User: A phenylalanine on one strand of a lipoprotein-related protein from Budviciaceae stands out in the site this nanobody is modelled against.

The target is: MHFLKVLSGAALAAALVGCSAADQAPTGPQVTGSVAYRERIALPKNANVTVTLADISRADAPARVLSSVTFPAKGKQVPFSFSLPYKPEQLVGAQTVSLFATISVDGKLLYTSTSVNEVLTNGSPAERNVLLERVQP

The starting nanobody is: ELQLVESGGGLVQAGGSLTVSCAASGRTFSRVLMGWSRQAPGKERELVAVINPIGTTSYADTVKGRFTISRDNAKNTLYLQMNSLKPEDTAMYYCAARRLSSSEFAYWGQGTQVTVSG

Predicted starting complex, target first:
């Protein structure tokens, strides 16, 4: 079955729960990398990983979310690979684009990125490994 | 450098509501993890709410559903709306910011007192 339209704009690989054609990656540009934390603490089985690409160019305004993916940990441990599609037109006027990532369980934030993880702008590559910090020690 | 000044504390009756504010100075406000901690007399400091640069929030179980953290980047101001207040919410409330590459909050204000009378 050849459902290219089912994957238009949707990420996919292991992170996307498609009913669909599971055998193609999106053909557009993507930001890739991994998410990890240093603590030697296993994640609950129902933890979710969220990776967000956002324009943070304006310090006096909310971050502009360009793309986001959420996938379950499924009992696996860090590192988690991700692939995050974006549209090049979303970058028009953007001076600083960053990845942010979180790990949550039942709406409770366990880990979050706490720094700028720049990609795509200012010569930054489309790949970055994101280190998270534990929210509560 | 980031400086934080809390305000808006006071005396409120149980079941009431109160909003505390944190005025921040510095250009990094919008790019760091911010939070509210509280410390009651004789108790350890408790982190009650956090908000990251893209608006993701999390709450301690003791305040979830009653407290709401928010930020206004144009005003460099962090808020904590506290509803359904209980006597056990009585504490000094501190605004905090996370140092880059650290699991600890590194910038703290002077605190604002919230007292809930039963």
């Amino acid at each position: 079955m050849h459902f290219l339209k089912v994957l238009s704009g949707a990420a996919l690989a292991a992170a996307l729960v498609g009913c669909s054609a599971a055998d193609q990656a999106p053909t557009g540009p993507q930001v890739t990398g991994s998410v990890a934390y240093r603590e030697r603490i296993a994640l609950p089985k129902n933890a979710n990983v969220t990776v967000t690409l956002a324009d943070i160019s304006r310090a006096d305004a909310p971050a502009r979310v360009l793309s986001s993916v959420t996938f379950p940990a499924k009992g696996k441990q860090v590192p988690f690979s991700f692939s995050l599609p974006y549209k090049p037109e979303q970058l028009v006027g953007a001076q600083t684009v960053s990845l942010f990532a979180t790990i949550s369980v039942d709406g409770k934030l366990l880990y979050t990125s706490t720094s700028v993880n720049e990609v795509l702008t200012n010569g930054s590559p489309a790949e970055r490994n994101v280190l998270l910090e534990r929210v509560q020690p | 450098e980031l400086q934080l000044v809390e305000s808006g504390g006071g005396l409120v009756q149980a079941g009431g509501s109160l909003t505390v504010s944190c005025a921040a100075s510095g250009r990094t406000f919008s790019r760091v993890l911010m939070g509210w901690s509280r410390q009651a007399p004789g108790k350890e400091r408790e982190l009650v709410a956090v908000i990251n640069p893209i608006g993701t929030t999390s709450y301690a179980d003791t305040v979830k559903g009653r407290f709401t953290i928010s930020r206004d980047n144009a005003k460099n101001t962090l808020y904590l709306q506290m509803n359904s207040l209980k006597p056990e919410d009585t504490a000094m409330y501190y605004c905090a910011a996370r140092r880059l590459s650290s699991s600890e909050f590194a910038y703290w204000g002077q605190g604002t007192q919230v007292t809930v009378s039963g």

How do they meet?

Expert: That residue is the target's Phe100, and Pro53 and Ile54 of the binder's CDR2 rest against it. CDR1 reaches the target loop around Ala59, while CDR3 lies by target Thr114 and Ser115. Numbering is sequential along each chain, with no antibody scheme. All structures and outcomes here are computed, and none comes from an assay.

User: What does Phe105→Trp in the binder's CDR3 do?

Expert: Predicted affinity is far higher, and this variant becomes the parent sequence. Phenylalanine has no steady target contact, and tryptophan only grazes target Val135. Nearby, the backbones of binder Ser101 and Ser102 gain hydrogen bonds to target Thr114, which binder Leu33 and Arg98 stop touching. The larger ring may act mainly by repositioning CDR3.

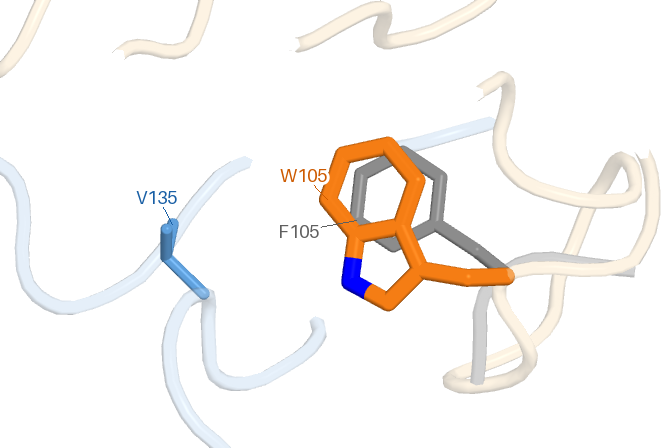
Phe105→Trp is shown with target Val135, the old side chain in gray, the new in orange and the target in blue. The close-ups each come from a single predicted structure, whose polar contacts are dashed; a bond that most other predictions lack is treated as absent in the text.

User: And Trp105→Tyr at the same position?

Expert: It is predicted to bind worse, so tryptophan stays. Tyrosine makes no lasting contact, and the hydrogen bonds from binder Ser101 and Ser102 to target Thr114 disappear. The interface resembles the phenylalanine version, suggesting that a single ring is too small to support the loop's new arrangement.

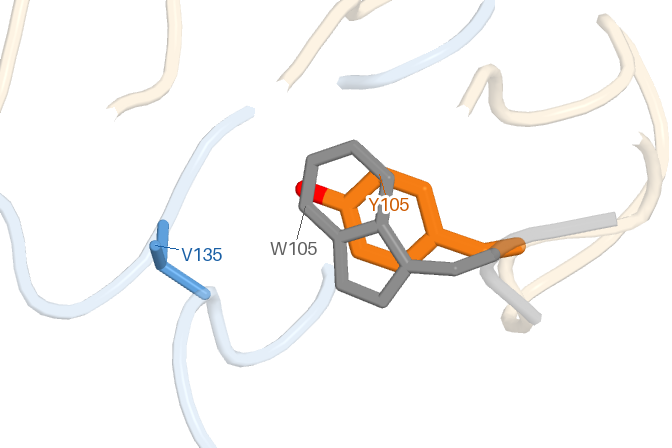
Trp105→Tyr is shown beside target Val135.

User: How does Pro53→Ile in CDR2 fare?

Expert: It comes out ahead in the prediction and is carried forward. Isoleucine keeps proline's contact with target Phe100 and also reaches Ser115, while binder Ile54 picks up target Ala63. A branched hydrophobic side chain probably fills the space beside the aromatic ring more fully than compact proline.

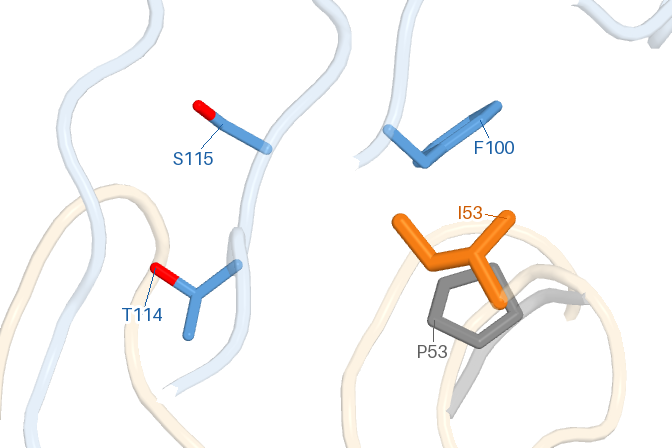
Pro53→Ile is shown with target Phe100, Thr114 and Ser115.

User: What about Ser101→Gly in CDR3?

Expert: Computed binding is about the same, and the parent sequence stands. Serine's hydrogen bond to target Ser115 goes, but glycine still bonds to target Thr114 through its backbone, which needs no side chain.

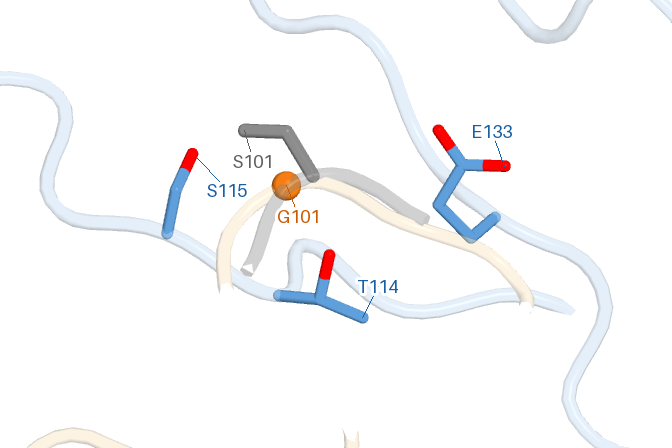
Ser101→Gly is shown with target Thr114, Ser115 and Glu133.

User: And a long, charged side chain there, Ser101→Arg?

Expert: Predicted affinity hardly moves, so serine remains. Arginine keeps the bonds to target Thr114 and Ser115 and also lies against the latter, an extra contact with no evident benefit.

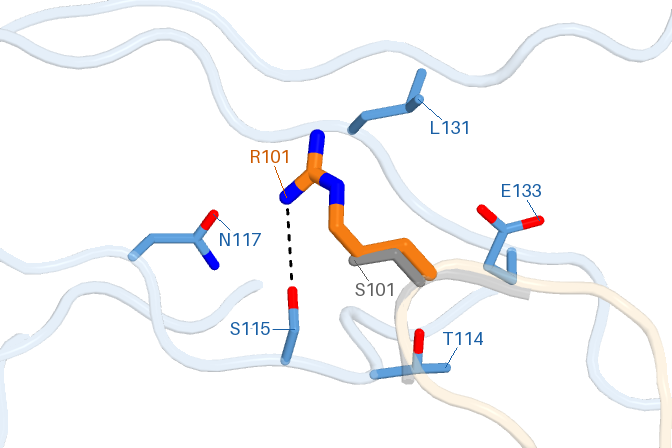
Ser101→Arg is shown among target Thr114, Ser115, Asn117, Leu131 and Glu133.

User: What happens next door with Ser102→Asn?

Expert: The modelled interaction gets weaker, and the replacement is dropped. Serine only brushes target Thr114 and Glu133, and asparagine holds neither contact. Neighbouring binder Ser101 also loses its bonds to target Thr114 and Ser115, so the bulkier amide may push this stretch of CDR3 out of place.

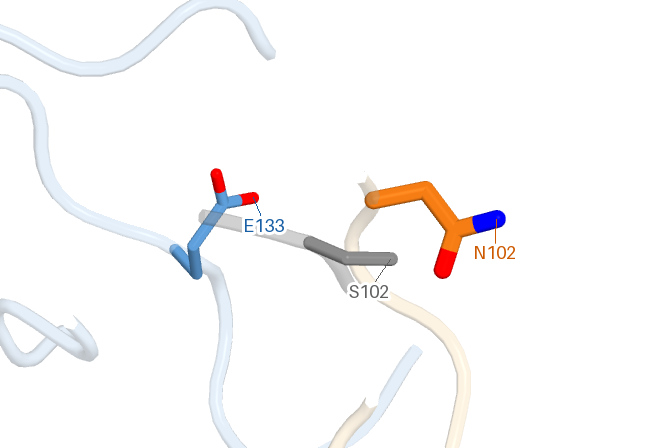
Ser102→Asn is shown near target Glu133.

User: How does the trial of Arg98→Ala, also in CDR3, turn out?

Expert: Computed binding goes up, and alanine joins the parent sequence. Arginine touches target Thr114 and hydrogen-bonds to the backbone of Arg134 and Val135, whereas alanine has no stable contact. Among other shifts, binder Ser103 gains a backbone hydrogen bond to target Glu133, and binder Ile53 moves from target Ser115 to Thr114. Removing the long side chain may let its neighbours settle better, outweighing the bonds given up.

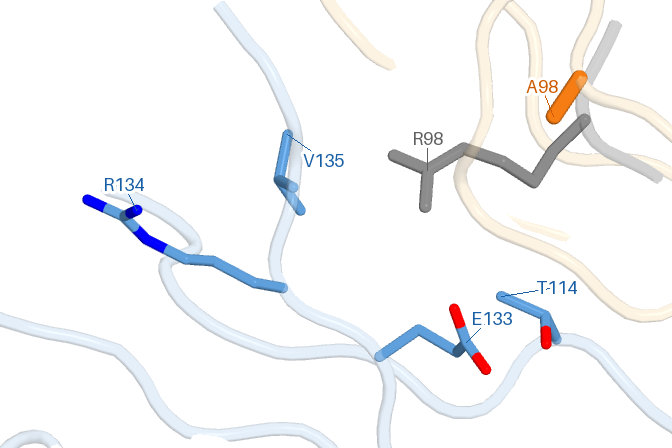
Arg98→Ala is shown with target Thr114, Glu133, Arg134 and Val135.

User: What does Ser58→Gln do in CDR2?

Expert: It comes out far behind in the prediction, so serine is kept. Both residues touch target Leu109, but only serine hydrogen-bonds to its backbone. Binder Ile53 also loses target Thr114, and binder Ala74 no longer rests against target Asp60. Glutamine is polar too, but is probably too long to place its amide where the hydroxyl sits.

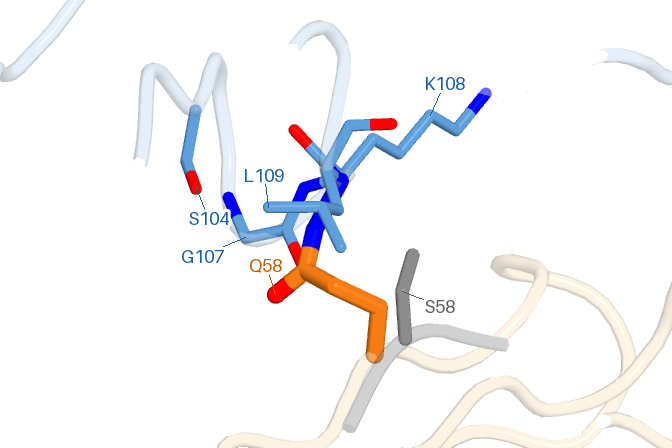
Ser58→Gln is shown with target Ser104, Gly107, Lys108 and Leu109.

User: How does Ser101→Arg behave now that the binder carries Ala98?

Expert: It is again level in the prediction and is not adopted. The backbone bond to target Thr114 persists, although this time the bond to Ser115 is lost.

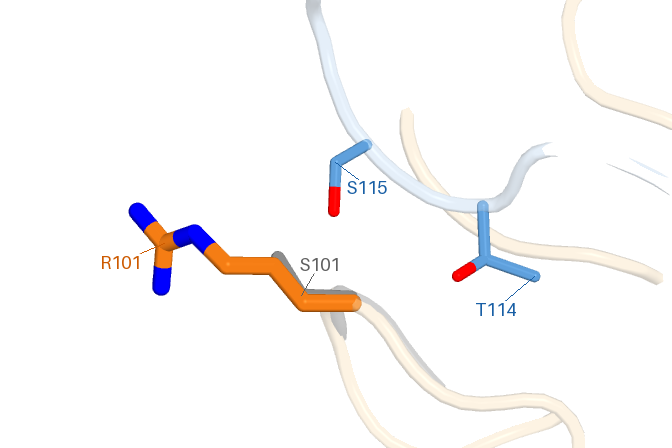
Ser101→Arg is shown beside target Thr114 and Ser115.

User: What about Arg31→Lys in CDR1?

Expert: Predicted affinity is essentially unchanged, and arginine stays. Lysine preserves the positive charge but trades contact with target Val116 for a glancing touch on Thr114. In the binder's framework, Asn73 loses its bond to target Ala61 and Ala74 its packing against target Asp60. The contacts do not explain why these losses cost so little.

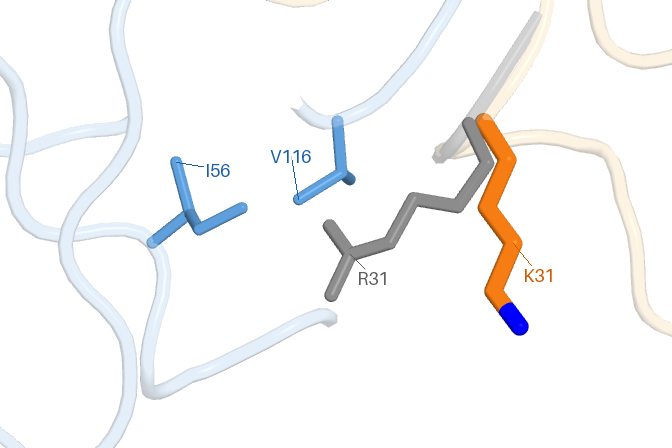
Arg31→Lys is shown with target Ile56 and Val116.

User: And Ser101→Gly on this parent sequence?

Expert: The modelled interaction is about as strong as before, so nothing is carried forward. Glycine once more gives up target Ser115 while its backbone holds on to Thr114.

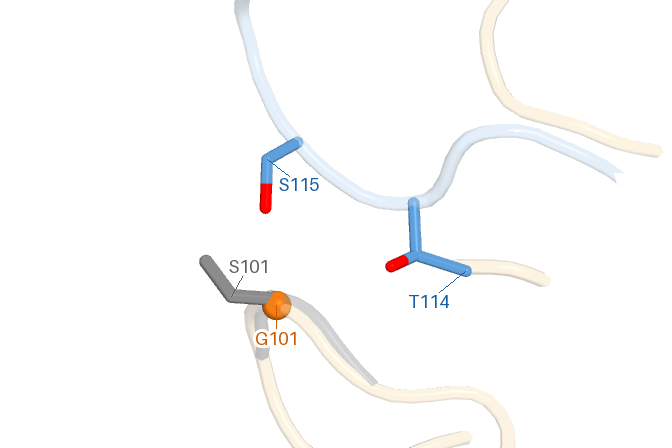
Ser101→Gly is shown next to target Thr114 and Ser115.

User: What comes of Tyr59→Leu in CDR2?

Expert: Computed binding holds steady, and tyrosine is retained. Its ring only skims target Lys108, and leucine makes no regular contact, as might be expected at the rim of an interface.

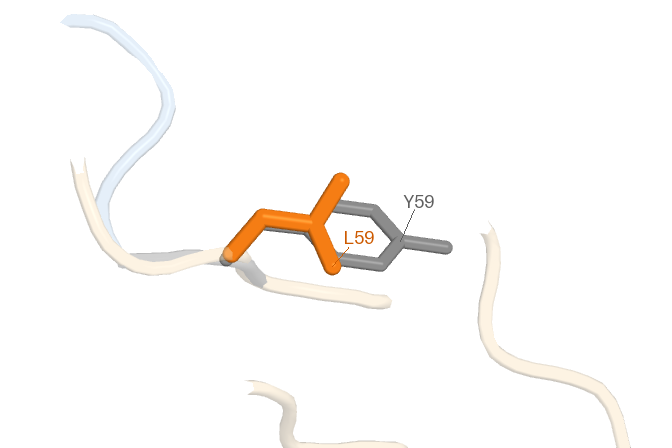
Tyr59→Leu is shown with no target residue close enough to draw.

User: How does Ser58→Ala compare with the parent sequence?

Expert: Predicted affinity is far lower, so serine stays. Alanine still touches target Leu109 but has no hydroxyl to bond to its backbone. Binder Ile53 loses target Thr114, and binder Ser101 its bond to target Ser115. A smaller and a larger replacement both forfeit the Leu109 bond at heavy predicted cost, suggesting that it anchors CDR2.

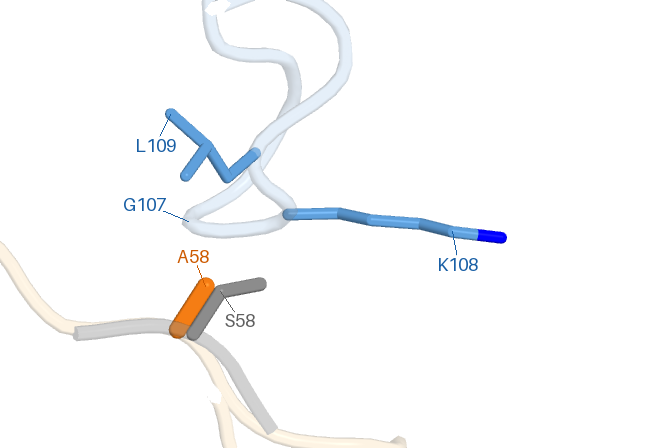
Ser58→Ala is shown with target Gly107, Lys108 and Leu109.

User: What does Ser101→Thr give?

Expert: It is predicted to bind about equally well, leaving the parent sequence as it is. Threonine keeps the backbone bond to target Thr114 and leans on Ser115 instead of hydrogen-bonding to it. The main chain appears to be what matters here.

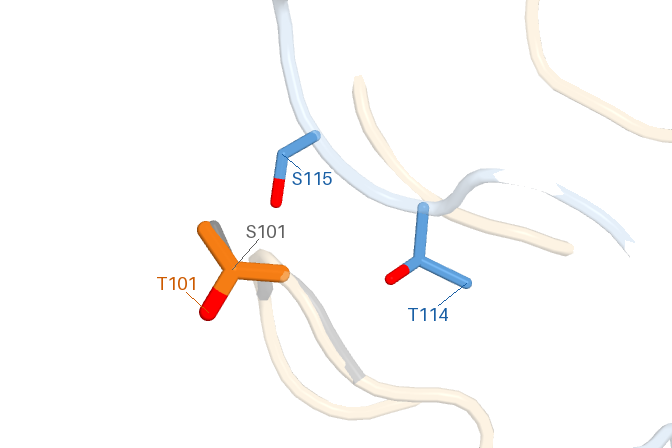
Ser101→Thr is shown with target Thr114 and Ser115.

User: And Ser103→Thr, further along CDR3?

Expert: The prediction is roughly a tie, and serine remains. Threonine's similar hydroxyl chemistry preserves the hydrogen bonds to target Glu133 and Arg134, and it adds packing against both and Val135. However, binder Leu33 loses target Thr112 and binder Ser102 its bond to target Thr114, so gains and losses may cancel.

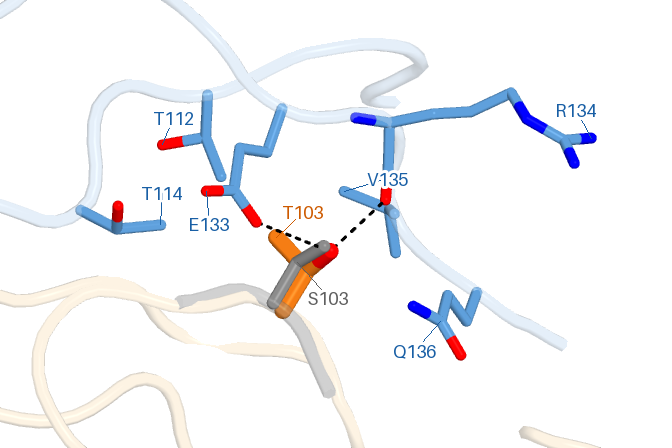
Ser103→Thr is shown among target Thr112, Thr114, Glu133, Arg134, Val135 and Gln136.

User: Which variant ranks highest overall?

Expert: The design carried forward has Pro53→Ile + Arg98→Ala + Phe105→Trp. Its predicted affinity is far higher than the start's, and its interface is modelled with confidence.

Its sequence is: ELQLVESGGGLVQAGGSLTVSCAASGRTFSRVLMGWSRQAPGKERELVAVINIIGTTSYADTVKGRFTISRDNAKNTLYLQMNSLKPEDTAMYYCAAARLSSSEWAYWGQGTQVTVSG

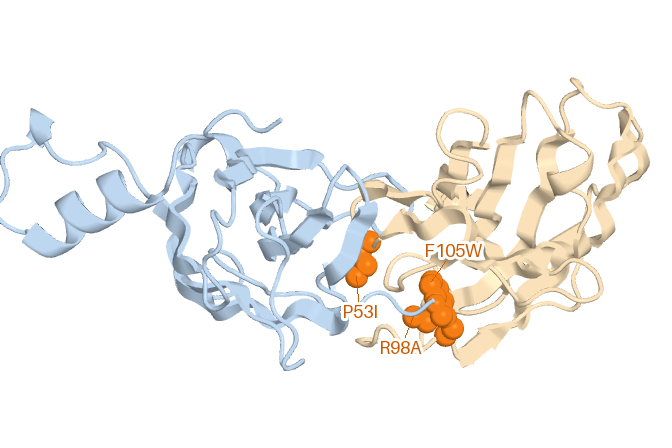
The whole final complex is shown with the target in pale blue, the binder in pale orange and the side chains that differ from the start as orange spheres.

User: What does this target want from a binder?

Expert: In CDR2, the predictions favor branched hydrophobic residues at 53 and 54 against target Phe100, and serine at 58 to bond to the backbone of target Leu109. In CDR3, they favor tryptophan at 105 and a small residue, alanine, at 98, apparently so that the backbone of binder residues 101 to 103 can meet target Thr114 and Glu133. Binder position 101 tolerates glycine, arginine or threonine, 103 accepts threonine, 31 lysine and 59 leucine. The predictions argue against phenylalanine or tyrosine at 105, proline at 53, arginine at 98, asparagine at 102 and, emphatically, losing the hydroxyl at 58.